Scientist: The target is a putative pterin-4-alpha-carbinolamine dehydratase from the Patescibacteria group: MKIHLTDKKCVACEGGIPPLTPDEIAVFQPQVSEWIVSKDGLSISRELTFKDFKEAVSFLNEVANVAEEEGHHPDINLHAFRKVSITLSTHAISGLSENDFIVAAKIDQLV

The starting nanobody, numbered sequentially, is: EVKLVESGGGLVQPGGSLRLSCAASGSKKRFFIMGWYRQTPGKQRDLVADILRSGTPTYGDSVKGRFTISRDNTKNTVYLQMNSLKPEDTAVYYCYGRGYAEPGYWGQGTQVTVSS

Structure prediction before any mutation:
């Protein structure tokens, strides 16, 4: 592949297609190596720790901008005032799509 | 790999002006904070100025009112306009950039010398 995930744009994902297989996931994962694939292979997540609450919230506002621009939104947990867990999956197919990896790669640009 | 490249340093007389630039290359990283530190021999690096991605600046006390920091997020570049320069501003100036998480990145430094 000659194009990075960060150069791609999310495309609406209709239900009725299967989620990415483990072999397909392995193609994308090197570009988002800090993200952990769930044991069931249906989501990816990343844990982050920030300096303080304000920087964590500021980061999340930038994540929101990425998500709105792409039309694809993560689950977000902010806890212990400066710790953030981000989880990506595609509800329409009950699993992972290329969109999950595109958004993950764009979130990594913020870190 | 992210690389910060400074330019604009040099020799100037007291009361003069210089403009420093620092461009990030090698990736599309979106820095939360970019800025400038300076160091004289035998001393620690001191904050000169930094600026958040939002455009909110912070200045060291000794440069406030004389230096102006700005950034261009589309070019991934930070600028330092240095006016009313004094001999005590003589130092190596280092570009600094950090995403929302540690660690940050440092440039190689550019010498600024203010001398009559």
């Amino acid at each position: 592949m000659k194009i990075h995930l960060t150069d791609k744009k999310c495309v609406a994902c209709e239900g009725g297609i299967p989620p990415l297989t483990p072999d397909e996931i392995a193609v994308f994962q090197p570009q988002v190596s800090e993200w952990i694939v769930s044991k069931d292979g249906l989501s990816i997540s990343r844990e982050l720790t920030f300096k303080d609450f304000k920087e964590a919230v500021s980061f999340l506002n930038e994540v929101a901008n990425v998500a709105e621009e792409e039309g694809h939104h993560p689950d977000i947990n902010l806890h212990a005032f400066r710790k953030v867990s981000i989880t990506l999956s595609t509800h329409a197919i009950s699993g992972l799509s290329e969109n999950d990896f595109i958004v993950a790669a764009k979130i990594d640009q913020l870190v | 790999e992210v690389k910060l490249v400074e330019s604009g340093g040099g020799l100037v007389q007291p009361g003069g002006s210089l403009r420093l630039s620092c461009a990030a290359s090698g990736s599309k990283k979106r820095f939360f904070i970019m800025g400038w530190y300076r160091q004289t021999p035998g001393k620690q690096r001191d904050l000169v100025a930094d600026i958040l991605r939002s455009g909110t600046p912070t200045y060291g006390d000794s440069v406030k009112g004389r230096f102006t920091i700005s950034r261009d997020n589309t070019k991934n570049t930070v600028y330092l306009q240095m006016n009313s320069l004094k001999p005590e501003d003589t130092a190596v100036y280092y570009c600094y950039g950090r995403g929302y998480a540690e660690p940050g990145y440092w440039g190689q430094g550019t010498q600024v010398t203010v001398s009559s």

Colleague: Every structure and outcome here is computed, and nothing rests on measured binding.

Scientist: The first step pairs K28R with Y100E. Binder Lys28 forms a salt bridge with target Asp7. Tyr100, in CDR3, rests against target Phe50, Ser58, Phe59, Glu62 and Leu110, with backbone hydrogen bonds to Leu110 and Val111. What happens?

Colleague: Predicted affinity falls sharply, and no reliable pose emerges. I suspect the charge entering a largely hydrophobic site, but the pair cannot isolate it.

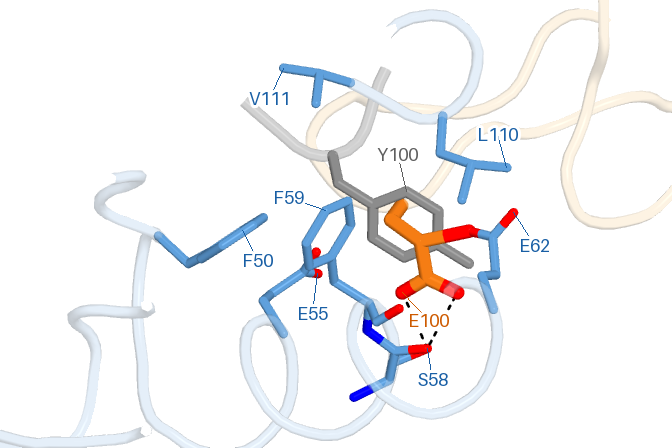
Y100E among target Phe50, Phe59, Glu62 and Leu110, with the old side chain gray, the new one orange and target residues blue. Dashes in these pictures mark polar contacts in a single prediction; the text counts only contacts that most of the models share.

Scientist: What about Y100F, which removes only the hydroxyl from that ring?

Colleague: It ranks level with the reference, our best design so far, which stays. Phenylalanine keeps the same contacts, so the hydroxyl appears dispensable.

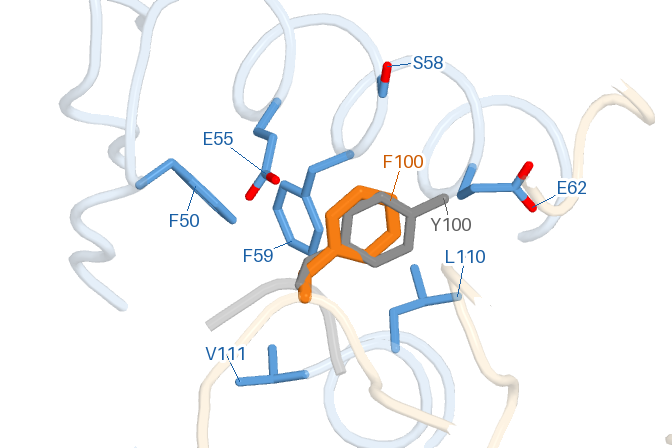
Y100F with target Phe50, Phe59 and Leu110.

Scientist: And Y100E alone, replacing the ring that lies against target Phe50 and Phe59?

Colleague: It underperforms badly in silico, with no dependable pose. Glutamate probably loses the aromatic packing while burying a negative charge near target Glu62.

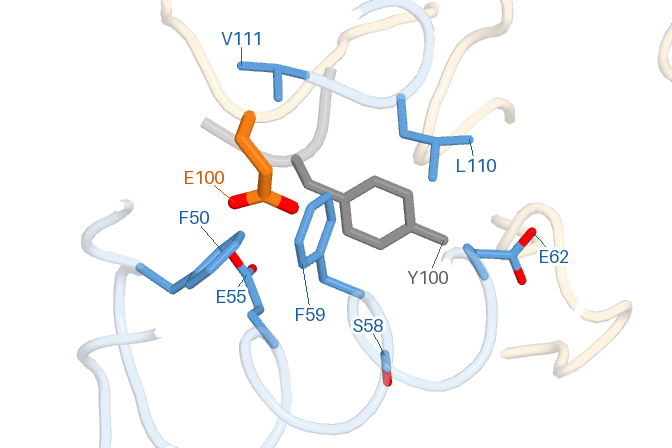
Y100E with target Phe50, Phe59 and Glu62.

Scientist: Suppose Y100E comes with G99E. Binder Gly99 only grazes target Leu110 and Val111.

Colleague: That ranks far lower and cannot be placed confidently. Y100E does this alone, so we learn little about position 99.

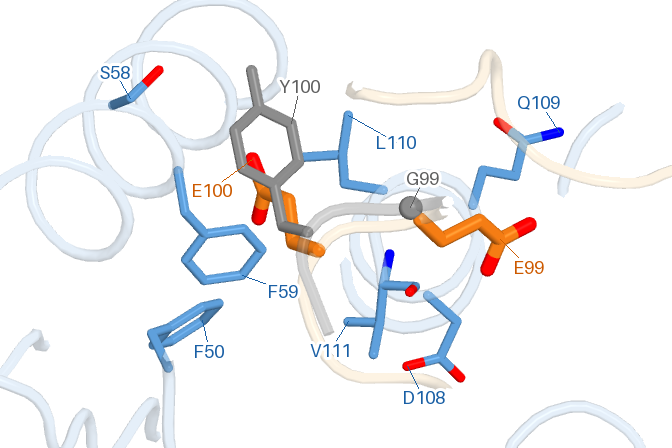
G99E and Y100E laid onto the earlier pose, near target Phe59, Leu110 and Val111.

Scientist: How about F32M with R98P? Binder Phe32, in CDR1, leans on target Glu55, and Arg98, in CDR3, forms a salt bridge with it.

Colleague: Predicted affinity drops steeply, leaving no credible pose. Proline removes the charge pairing and may distort the loop, while methionine gives up a flat ring. Either could be responsible.

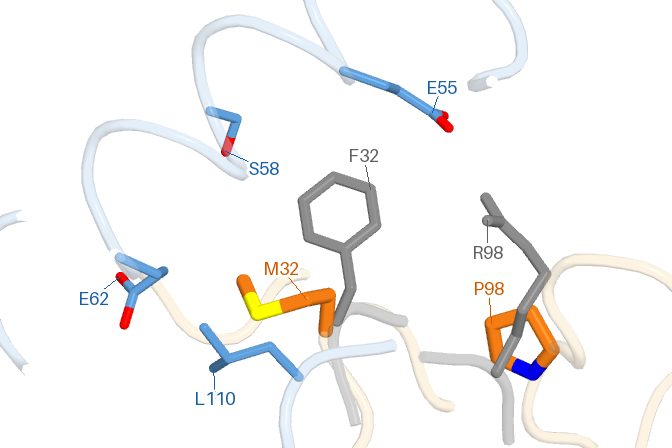
F32M and R98P laid onto the earlier pose, near target Glu55.

Scientist: Take Y100W with A101G. Beside Tyr100's hydrophobic site, binder Ala101 touches target Val111 and shares a backbone hydrogen bond with it.

Colleague: The pair ranks much lower, and its placement is uncertain. Tryptophan may be too bulky, or glycine may loosen the loop.

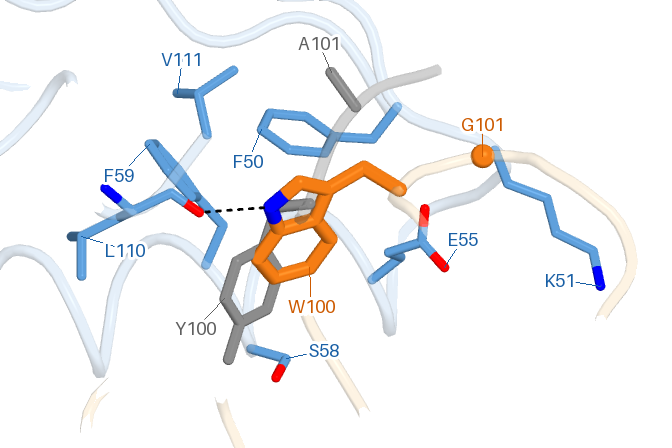
Y100W and A101G with target Phe50, Phe59 and Val111.

Scientist: What does K29L do? Binder Lys29 just brushes target Asp108, Gln109 and Val111.

Colleague: Predicted affinity holds steady, so the starting design remains the reference. Leucine finds no lasting contact, and the pose shifts. Binder Lys28, Phe31 and Phe32 gain packing on target Gln109, Leu110 and Val111, respectively, but the Asp7 salt bridge and binder Arg30's contacts disappear. The gains and losses may cancel.

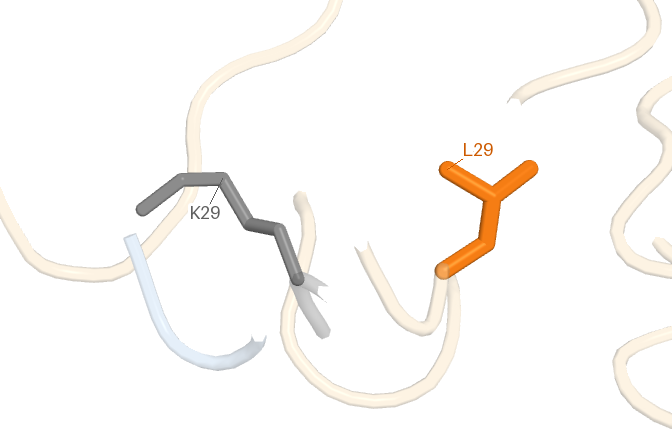
K29L with the old binder laid onto the new pose and no target residue close enough to draw.

Scientist: Consider R30T with Y100F, at the aromatic site again. Binder Arg30 lies against target Leu110 and makes a backbone hydrogen bond with Gln109.

Colleague: This outperforms the reference in silico and takes its place. Thr30 keeps both interactions, and Phe100 keeps its packing but loses the backbone bond to target Val111. Y100F alone is neutral, which points to R30T or the combination. A compact side chain may settle more easily beside Leu110, though the contacts show no gain.

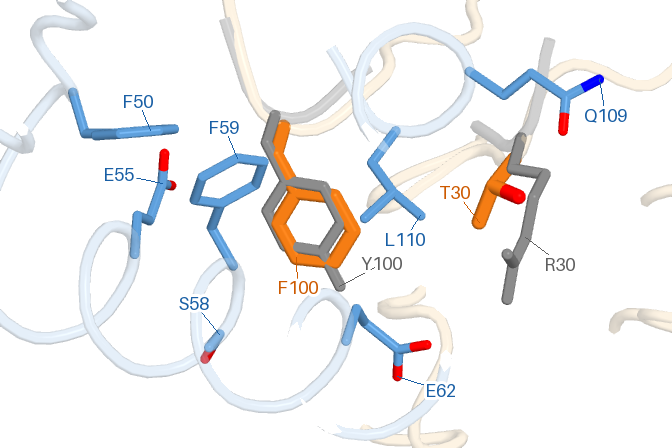
R30T and Y100F with target Phe50, Phe59, Gln109 and Leu110.

Scientist: Then T30V, where the new threonine meets target Gln109 and Leu110?

Colleague: The ranking hardly moves, and Thr30 stays. Valine keeps those interactions and adds packing on Gln109. Binder Lys28 also gains contact with Gln109 and a hydrogen bond to target Thr6's backbone. Threonine and valine have similar shapes, so shape likely matters more than the hydroxyl.

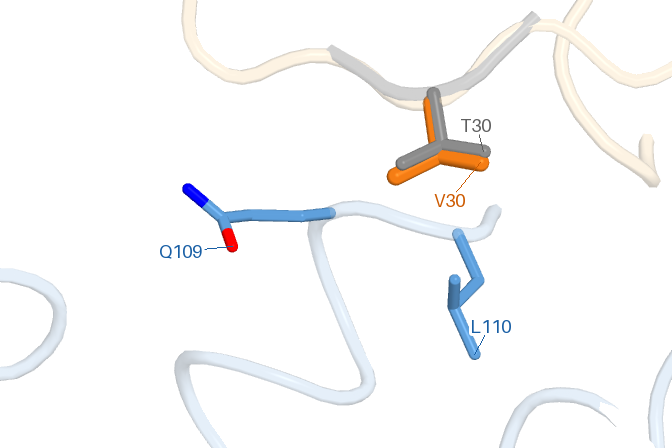
T30V with target Gln109 and Leu110.

Scientist: What about R53P in CDR2? Binder Arg53 has only slight contact with target Glu62.

Colleague: Predicted affinity plunges, and no pose is trustworthy. So light a contact hardly explains that. Proline may bend CDR2 unfavorably, or the positive charge may matter even at a distance.

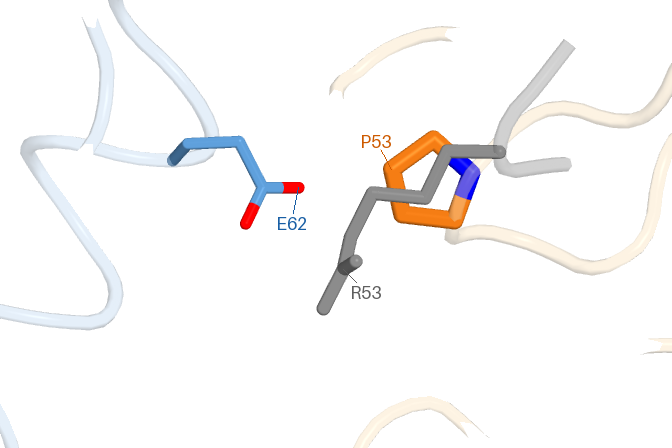
R53P with target Glu62.

Scientist: And K28N with K29V? Binder Lys28 now only skims target Asp7 and Gln109, while Lys29 skims Asp108, Gln109 and Val111.

Colleague: Together they underperform severely in silico, with no settled pose. The old contacts offer little explanation, although losing both positive charges near acidic target residues could contribute.

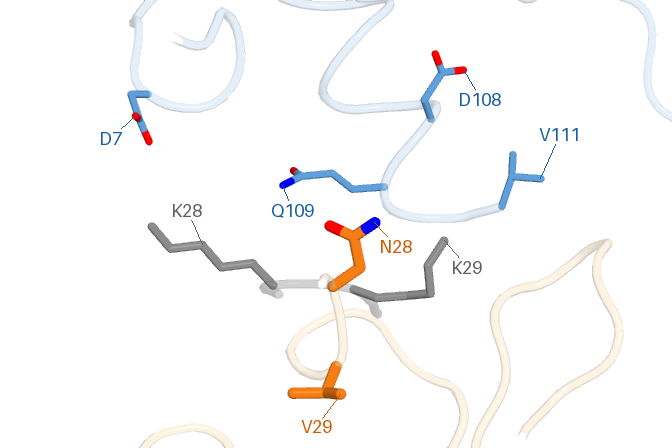
K28N and K29V with target Asp7, Asp108, Gln109 and Val111.

Scientist: How does R98Y fare, replacing the binder's salt bridge partner for target Glu55?

Colleague: It ranks far lower, without a convincing pose. Tyrosine, like proline earlier, cannot pair charges with Glu55, so that salt bridge looks important.

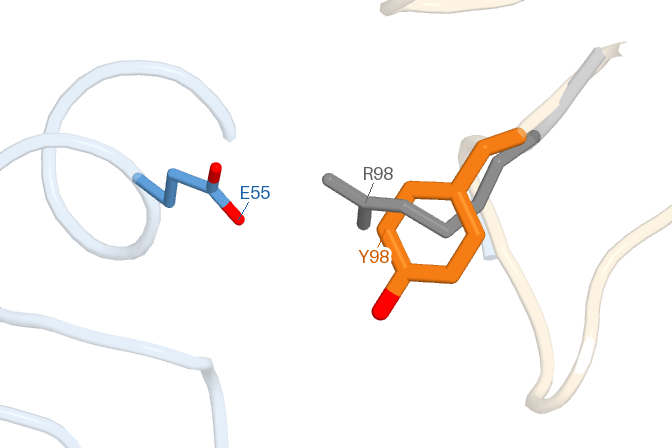
R98Y laid onto the earlier pose, beside target Glu55.

Scientist: Suppose K28G accompanies T30V. Lys28 is marginally near target Asp7 and Gln109, and Thr30 engages Gln109 and Leu110.

Colleague: Predicted affinity is essentially unchanged, and the reference stays. Gly28 grazes Gln109, while Val30 keeps threonine's contacts and again packs against Gln109. Since T30V alone is neutral, the Lys28 side chain seems expendable here.

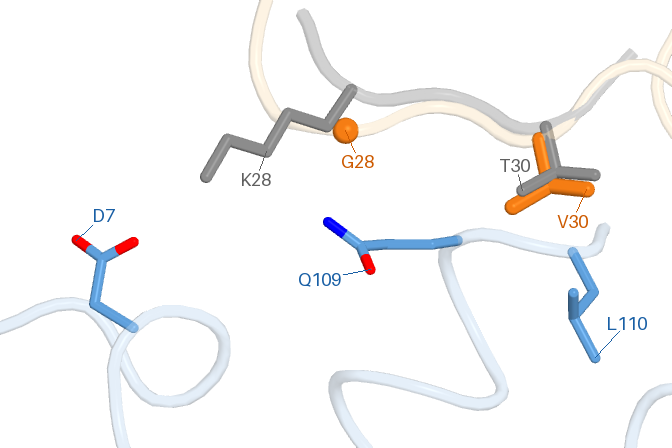
K28G and T30V with target Asp7, Gln109 and Leu110.

Scientist: What about E102S in CDR3? Binder Glu102 has no stable contact with the target.

Colleague: Predicted affinity rises, making this the reference. Ser102 nestles against target Val111. Binder Ala101 loses its backbone bond to Val111 but reaches target Phe50, Phe100 adds packing on Glu55, and Lys28 hydrogen-bonds to Thr6's backbone. A small, neutral residue probably lets the loop sit closer to this acidic surface.

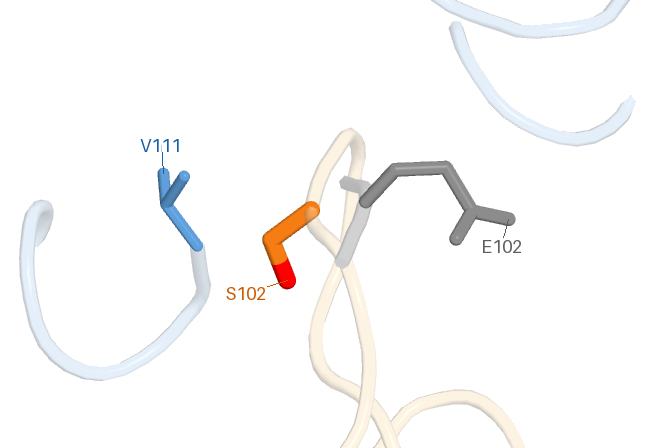
E102S with target Val111.

Scientist: Take K28I with R53Y. In this reference, binder Lys28 has that Thr6 bond and a salt bridge with target Asp7, while Arg53 forms a salt bridge with target Glu62.

Colleague: The design underperforms heavily in silico. Both salt bridges go, leaving Ile28 with a backbone hydrogen bond to target Gln109 and Tyr53 resting on Glu62. Binder residues 100 to 102 gain backbone bonds to target Val111, but Lys29 loses its bond there, and Phe100 and Ala101 lose hold of Glu55. Given the earlier tolerance of Gly28, I suspect Arg53's lost charge, though neither replacement is isolated.

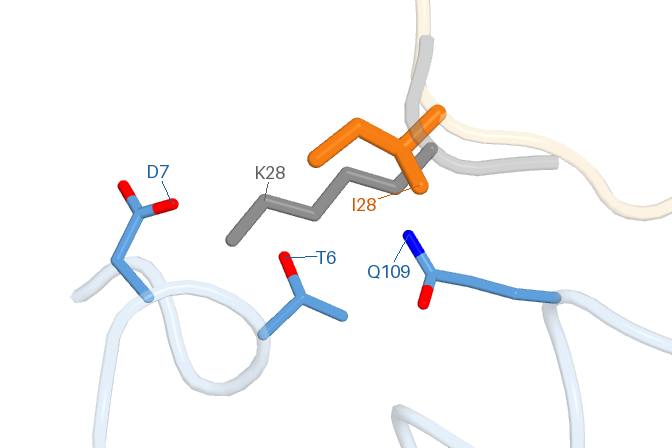
K28I with target Thr6, Asp7 and Gln109.

Scientist: And K29Y? In the reference, binder Lys29 donates a hydrogen bond to target Val111's backbone.

Colleague: It ranks much lower, with no reliable placement. Val111 ends the target sequence shown, so its terminal carboxylate may favor lysine. Leucine is tolerated in the starting design, however, so the ring's bulk may also be at fault.

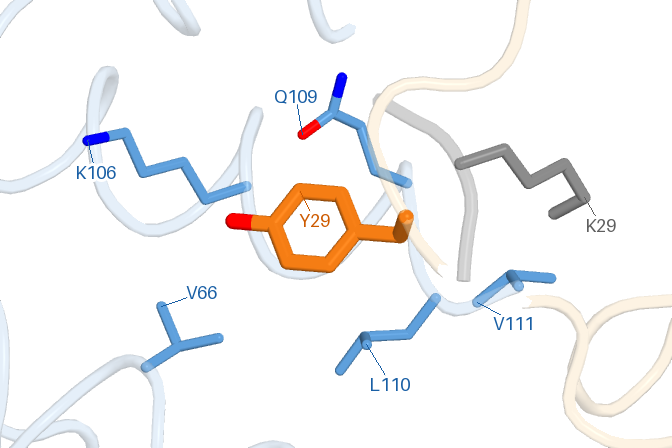
K29Y with target Lys106, Gln109, Leu110 and Val111.

Scientist: What does I33V do? Binder Ile33, in CDR1, makes no persistent target contact.

Colleague: It ties with the reference in silico, and Ile33 stays. Valine makes no steady contact either, so the lost carbon probably matters little.

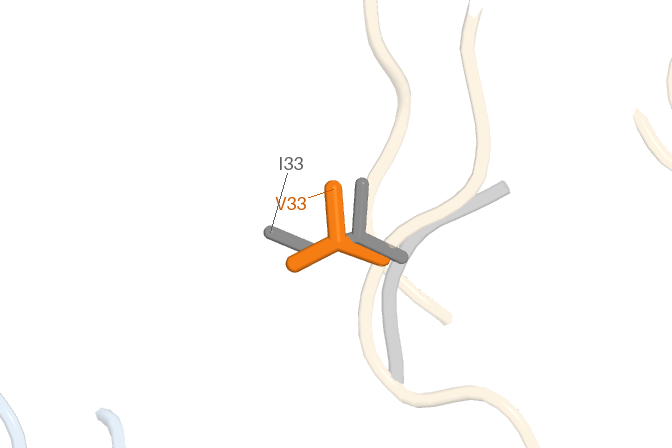
I33V with no target residue close enough to draw.

Scientist: How about F32Y, on the binder ring that leans against target Glu55?

Colleague: It ranks higher and becomes the reference. Tyr32 still packs against Glu55. Its hydroxyl may suit these polar surroundings, but no new hydrogen bond appears to explain the gain.

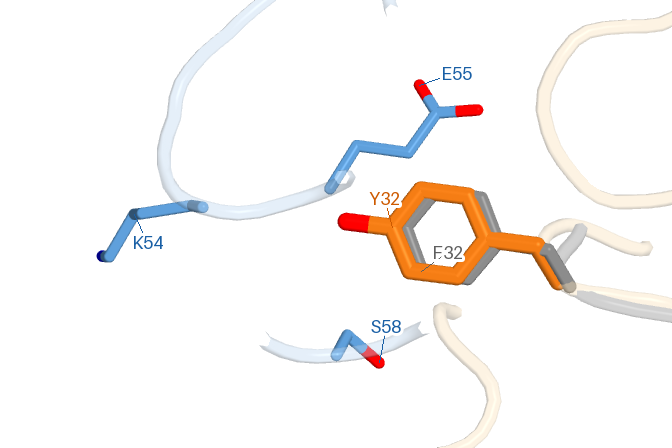
F32Y with target Lys54, Glu55 and Ser58.

Scientist: Which design is best overall?

Colleague: The one carrying R30T, F32Y, Y100F and E102S. It ranks far above the start, with a confidently predicted interface. Its sequence is: EVKLVESGGGLVQPGGSLRLSCAASGSKKTFYIMGWYRQTPGKQRDLVADILRSGTPTYGDSVKGRFTISRDNTKNTVYLQMNSLKPEDTAVYYCYGRGFASPGYWGQGTQVTVSS

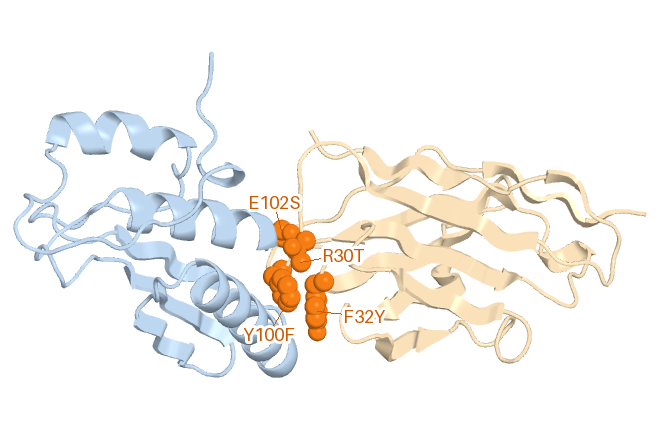
The final complex, with the target pale blue, the binder pale orange and side chains that differ from the start as orange spheres.

Scientist: So what does this target want from a binder?

Colleague: The predictions favor phenylalanine or tyrosine at binder position 100, packed among target Phe50, Phe59 and Leu110. Around it, they favor Arg98 and Arg53 pairing with target Glu55 and Glu62, and Tyr32 lying against Glu55. Compact threonine or valine suits position 30, whose backbone bonds to target Gln109. Ala101 fits against target Phe50, while small, neutral Ser102 and the hydrogen bond from Lys29 engage target Val111.

They disfavor glutamate at 100 or 102, tyrosine at 29 or 98, and proline at 53. Removing both CDR1 lysines, or combining tryptophan at 100 with glycine at 101, also looks costly, although those pairs leave the individual effects unresolved.